# A helical minibinder against DNA polymerase III subunit beta

A lone tryptophan marked the binding site, sitting on a strand in a surface otherwise notable for its aspartates and glutamates. The target was a Vibrionales protein annotated as DNA polymerase III subunit beta, possibly a single domain of it, and the binder had 93 residues.

Target sequence: MKKVALVSLGVALLAGCATQQVGWEQDNQAVIAESTVTLKSNLWLNKMPTIGEVQDNTLHGALYLESDSTLPAELDVENISIQQGEETWMIDGDLLEMRTHSPNQWEVVFVWQFPVDPNQPVNVALLLNNNDKVEWLVENNVQIDTVY

Starting binder: DEKKPVSKEEMEEIEKIVKFLAKMVKRMLKSPPTERDLNKAFSSIRKLMRRVRRILRRAPEEDRKELKKMIEVLKTLLRIIQELLEEIFKAAQ

In silico complex, binder last:
């Protein structure tokens, strides 16, 4: 059954730890503490042309959380999941840097080595936590820019 | 569903970090730092709160009251930092 994402939250996995299944079916918007929060993802690879070698798998991310109202101070990002085809990678929230641009816009920044194909889009999922209430925000088909 | 007692050493370490962060925020109220410093404090407080929440999920009942108290302190510090950042954003307009 391909509707695996719709029934994932209630199942304890046999791996023994409470592994949260990613809610890939979720939208890039959700209501959190009466604010509508929107995810906007920017992903890129930095390439420096050197002696013909161009393979750099360092993925840079600037993921924006935007709202019409002040974002709750307690809102946090537990982790980020990146999916490309059947491959999925996760960055724990402890490795992220959060920056406030305004009361209504936060930037979540990461730099990480993923073996991604830069010519194919990825799906990005953030697991948000606000006072022990968790919510997924998902942006599908995010292009990876190349920056020189 | 399995609970683990929180070691005395871990509880003391967390308490020391909470006190350090609270002192740092108090200094920021007296001499407001840059936006960069405020964002770093914001991130540090969130990181500790994530750690405390992970511990709270597995903690037996006798440890939960102290851990919840630490979370409430951290939430207060986050709100103070957010207000300071808002003041900087308003002044830049």
């Amino acid at each position: 059954m391909k509707k695996v994402a719709l029934v994932s939250l209630g199942v304890a996995l046999l791996a023994g730890c409470a592994t949260q299944q990613v809610g890939w079916e979720q939208d890039n918007q959700a209501v959190i503490a009466e604010s509508t929060v929107t995810l906007k993802s920017n992903l890129w690879l930095n390439k420096m042309p050197t002696i013909g070698e161009v393979q750099d798998n360092t993925l840079h991310g600037a993921l924006y959380l935007e709202s019409d109202s002040t974002l709750p101070a307690e809102l946090d990002v537990e982790n980020i999941s990146i999916q490309q085809g059947e491959e999925t990678w996760m960055i724990d929230g402890d490795l992220l840097e959060m920056r406030t641009h305004s009361p209504n816009q936060w930037e979540v920044v990461f730099v990480w080595q993923f073996p991604v194909d830069p010519n194919q889009p990825v799906n990005v999922a953030l697991l948000l936590n606000n006072n022990d209430k968790v919510e997924w925000l998902v942006e599908n088909n995010v292009q990876i820019d190349t920056v020189y | 569903d399995e609970k683990k007692p929180v070691s005395k050493e871990e509880m003391e370490e967390i308490e020391k970090i909470v006190k350090f962060l609270a002192k740092m925020v108090k200094r920021m109220l007296k001499s407001p730092p840059t936006e960069r410093d405020l964002n770093k404090a914001f991130s540090s407080i969130r990181k500790l709160m994530r750690r405390v929440r992970r511990i709270l999920r597995r903690a037996p009942e006798e440890d939960r009251k102290e851990l919840k108290k630490m979370i409430e302190v951290l939430k207060t510090l986050l709100r103070i930092i957010q207000e300071l950042l808002e003041e900087i954003f308003k002044a830049a307009q």

Every structure here, and every gain, loss or tie, was computed rather than measured.

At the start, binder helix 2 laid Phe42 and Arg46 against that tryptophan, the target's Trp106, and offered a row of arginines to its acidic residues. Helix 3 ran from the target loop around Ala73 to Thr100 and Pro103. Each variant was built on the best design so far, the incumbent, and compared with it.

## R51H

Once R51H was introduced, the predicted interaction persisted essentially unaltered. Neither arginine nor histidine at this helix 2 position made steady contact with the target, and the starting design remained the incumbent.

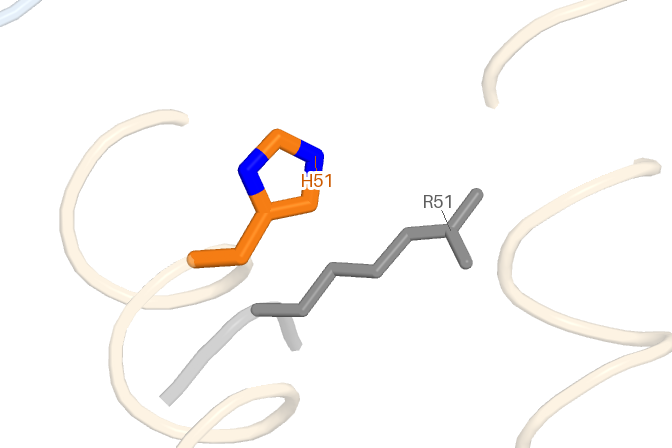
R51H, with no target residue near enough to draw; close-ups show old side chains in gray, new ones in orange and target residues in blue. Throughout, dashed lines are the polar contacts of just the one model drawn; a bond that most other predictions lack is treated as absent in the text.

## S43N

With S43N, predicted binding improved over the incumbent. Ser43 on helix 2 had made no lasting contact, whereas asparagine lay against the target's Met98 and hydrogen-bonded to its backbone. The longer amide probably reached a strand that serine could not. The substitution was kept.

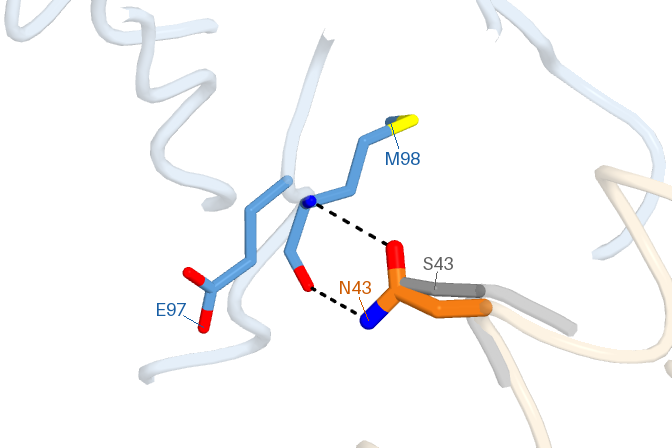
S43N beside target Glu97 and Met98.

## N39Q, E62K and K68R

Together, N39Q, E62K and K68R were a predicted improvement on the incumbent. On helix 2, Gln39 retained Asn39's hydrogen bond to the backbone of target Thr100, gave up a second bond to that residue, and packed against Arg99 and Thr100. Binder Phe42 left Trp106. Positions 62 and 68 on helix 3 made no steady contacts before or after, though E62K could have favored an acidic target from a distance. All three were carried forward, their individual contributions unresolved.

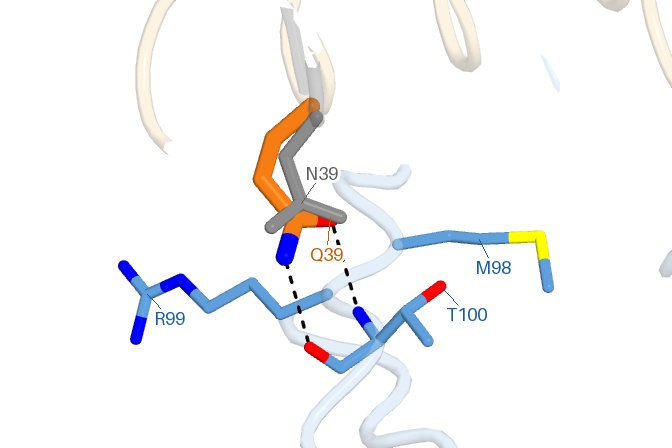
N39Q near target Met98, Arg99 and Thr100.

## K75A

Upon K75A, the complex was predicted to form far less readily. Alanine on helix 3 still touched the target's Glu74 but lost the lysine's hydrogen bond to Asn131, and binder Arg53 lost its salt bridge to Asp132. Despite new bonds elsewhere, a long, charged donor seemed important beside these loops. Lys75 stayed.

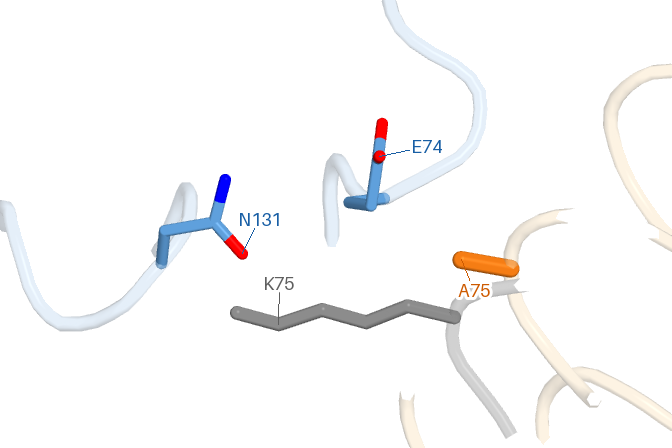
K75A with target Glu74 and Asn131.

## N43W

Once N43W was introduced, the modelled interaction weakened. Tryptophan spread across the target's Leu96, Glu97 and Met98 but lacked asparagine's backbone hydrogen bond, and binder Leu85 slipped off Thr100. Broader packing apparently could not replace a well-placed polar contact, so Asn43 remained.

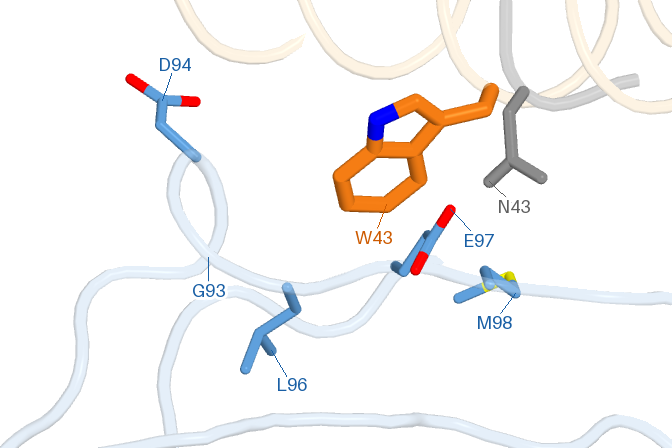
N43W alongside target Leu96, Glu97 and Met98.

## R54L, R57M and L78Q

With R54L, R57M and L78Q, predicted binding deteriorated sharply. Leu54 forfeited the salt bridge to target Asp94, position 57 had no steady partner in either form, and Gln78 rested on Ala73 as leucine had. Binder Arg50 also lost its bridge to Asp76. Removing two positive charges from helix 2 plausibly hurt, but the three effects could not be separated. None was kept.

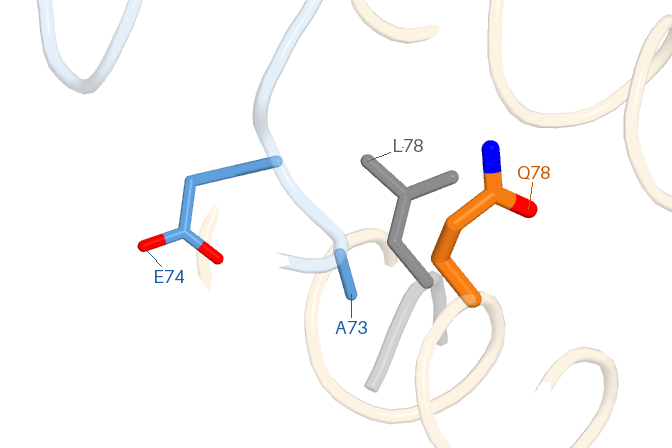
L78Q next to target Ala73 and Glu74.

## N43W, R54Y and K75S

The combination of N43W, R54Y and K75S was a large predicted regression. Trp43 again traded a backbone bond for packing on the target's Leu96 through Met98, Tyr54 lost the Asp94 salt bridge, and Ser75 touched Glu74 without bonding to Asn131. Single substitutions at 43 and 75 had already been costly, so tyrosine's share was unclear. The incumbent stood.

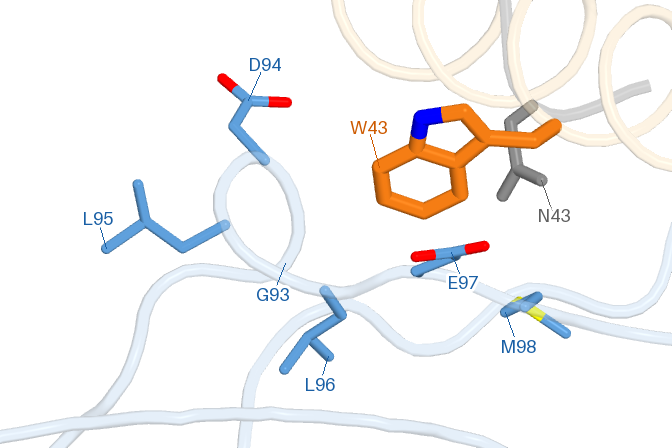
N43W with the target stretch from Gly93 to Met98.

## K47H, R50H and R54T

Upon K47H, R50H and R54T, the modelled complex formed much less readily. Along helix 2, His47 bonded to the backbone of target Leu96, where lysine had only grazed Asp94. His50 bonded to Asp92 and packed on Glu78, Gly93 and Asp94, but lacked arginine's salt bridges to Asp76 and Asp94. Thr54 lost its bridge to Asp94 too. Mostly neutral side chains probably served this acidic patch poorly, and the set was dropped.

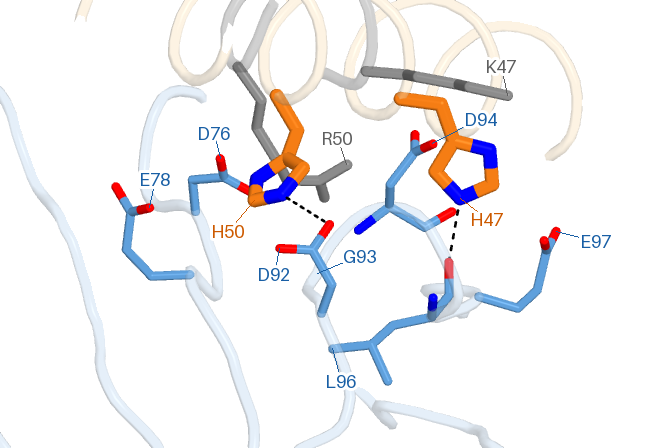
R50H and K47H near target Asp76, Asp92, Asp94 and Leu96.

## R50T

Once R50T was introduced alone, the predicted interaction weakened greatly. Threonine kept only packing against the target's Gly93, losing both salt bridges and a hydrogen bond to the Gly93 backbone. Binder Arg53 picked up Asp76, apparently without compensating. Arg50 was retained, its reach and charge both likely to matter.

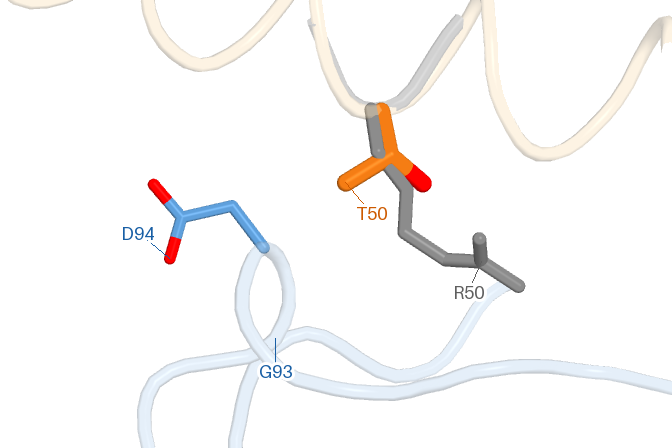
R50T near target Gly93 and Asp94, with the old binder overlaid on the new pose.

## N43V

With N43V, predicted binding fell far below the incumbent's. Valine only brushed the target's Met98, and binder Leu85 again left Thr100. Like tryptophan, valine lacked the amide that bonded to the strand; it also offered little packing and generally suits helices poorly, which might explain the larger loss. Asn43 stayed.

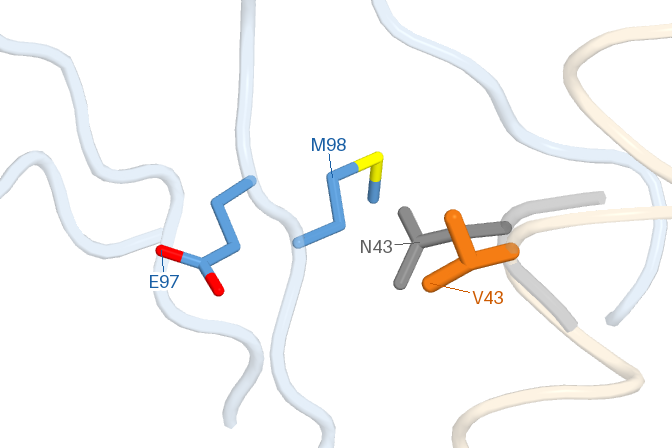
N43V facing target Glu97 and Met98.

## M49H

M49H represented a predicted improvement on the incumbent. Methionine had no steady contact from helix 2, and histidine merely grazed the target's Glu74, so its own contacts explained little. Nearby, binder Arg53 gained salt bridges to Asp76 and Glu78, and Arg54 bonded to the Glu78 backbone, while Arg46 let go of Leu75 and Asp76. The benefit may have come through this rearrangement. His49 was carried forward.

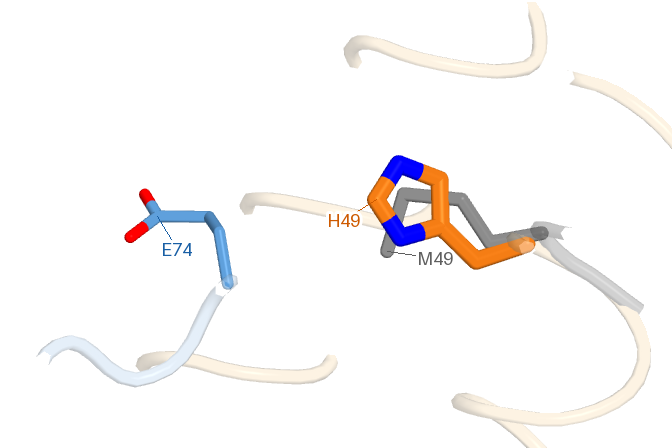
M49H beside target Glu74.

## R50Y, L78I and F89L

Upon R50Y, L78I and F89L, the complex was predicted to form less readily. Tyr50 hydrogen-bonded to target Asp92 and the backbones of Glu78 and Gly93, but surrendered both salt bridges, while binder Arg54 lost Glu78. On helix 3, Ile78 preserved the Ala73 contact, and Leu89 reached only Ser102 where phenylalanine had also covered Thr100 and His101. Lost charge and lost surface were both plausible causes, and none of the three was adopted.

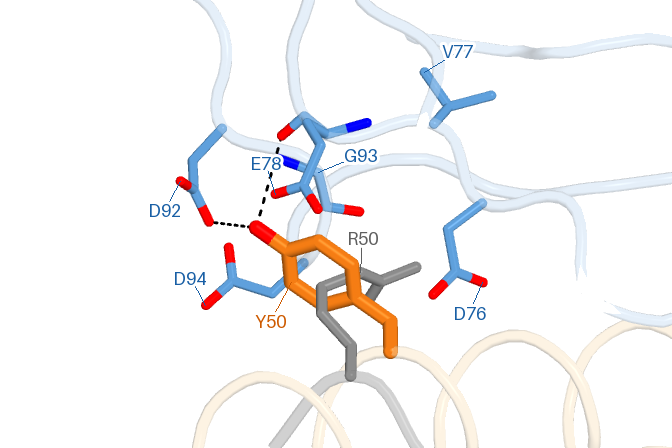
R50Y among target Asp76, Glu78, Asp92, Gly93 and Asp94.

## L85M

Once L85M was introduced, the computed interaction stayed much the same. Both side chains packed from helix 3 onto the target's Thr100, suggesting that either nonpolar residue sufficed. The incumbent kept Leu85.

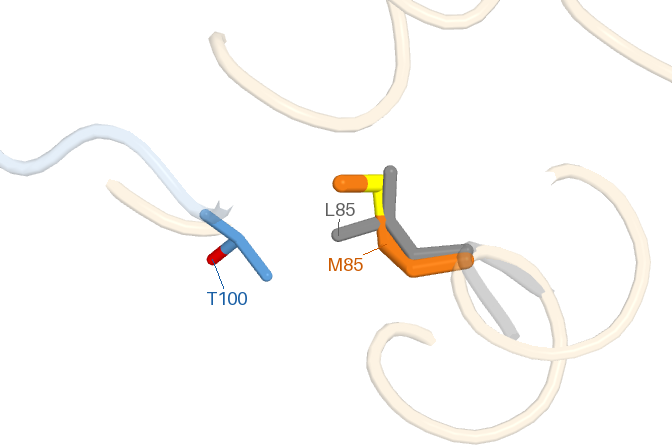
L85M against target Thr100.

## E86S

With E86S, predicted binding held steady. Glutamate on helix 3 had rested against the target's Pro103, which serine scarcely reached. That contact involved no charge pairing and apparently contributed little. The incumbent was unchanged.

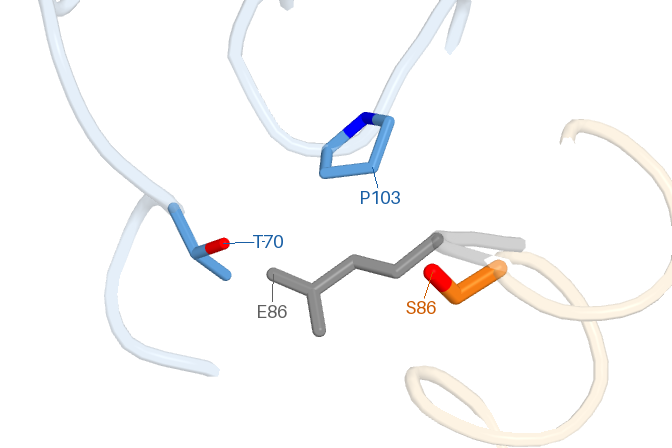
E86S near target Thr70 and Pro103.

## R50N

R50N was a steep predicted regression from the incumbent. Asparagine touched and hydrogen-bonded to the target's Asp76 but could not replace the two salt bridges, and binder Asn43 lost its hold on Met98. As with the other replacements here, hydrogen bonding or packing seemed no substitute for a long cation. Arg50 remained.

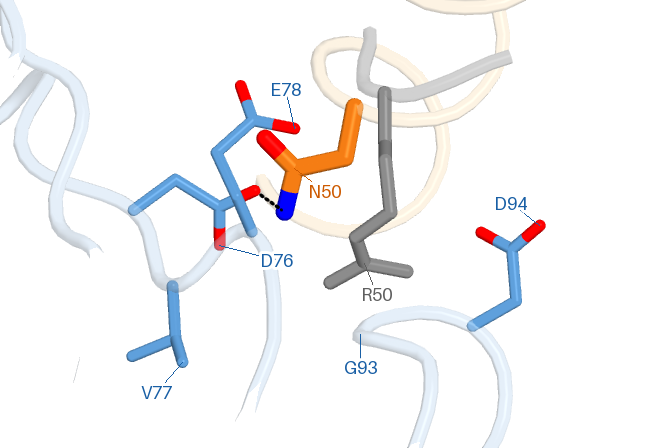
R50N with target Asp76, Gly93 and Asp94.

## Q39E

Upon Q39E, the modelled complex formed about as readily. Glutamate preserved the hydrogen bond to the backbone of target Thr100 and packed on Arg99 instead of Thr100, without forming a salt bridge. The shared length and backbone bond perhaps mattered more than charge. Gln39 was retained.

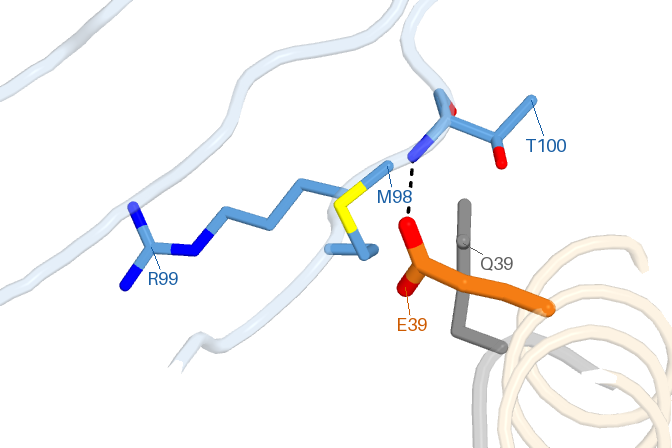
Q39E beside target Met98, Arg99 and Thr100.

## The resulting design

The best design combined N39Q, S43N, M49H, E62K and K68R. It was predicted to bind far better than the starting design, with a confidently modelled interface.

Final binder: DEKKPVSKEEMEEIEKIVKFLAKMVKRMLKSPPTERDLQKAFNSIRKLHRRVRRILRRAPEKDRKELRKMIEVLKTLLRIIQELLEEIFKAAQ

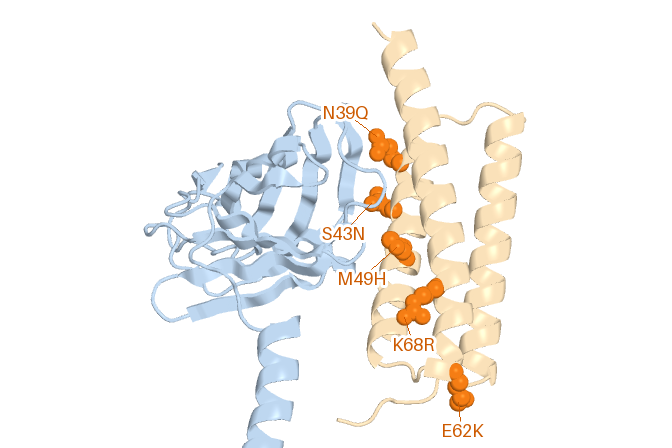
The final complex, with the target pale blue, the binder pale orange and side chains that differ from the start as orange spheres.

## What this target wants from a binder

The predictions favored arginines on helix 2 facing the target's acidic patch. Binder Arg50 was the clearest case, bridging Asp76 and Asp94. Arg53 and Arg54 engaged Asp76, Glu78 and Asp92 between them, though Arg53 was never varied and Arg54 only in combinations. Histidine at 49 was preferred to methionine, possibly through its effect on these neighbors.

Along the target's strand, the models favored backbone hydrogen bonds: asparagine at binder position 43 for Met98, and glutamine or glutamate at 39 for Thr100. On helix 3 they favored Lys75 reaching target Asn131. Binder Leu78, Leu85 and Phe89 supplied nonpolar packing on Ala73 and Thr100 through Ser102, while Arg79 paired with Glu74 and Gln82 bonded to the Leu71 backbone. Binder positions 51, 85 and 86 tolerated the substitutions tried.

The predictions argued against removing the positive charge at 50, shortening Lys75, or placing a hydrophobic residue at 43. Contact with the conspicuous target Trp106 was a poor guide, since it appeared in many losing variants and was absent from the best design.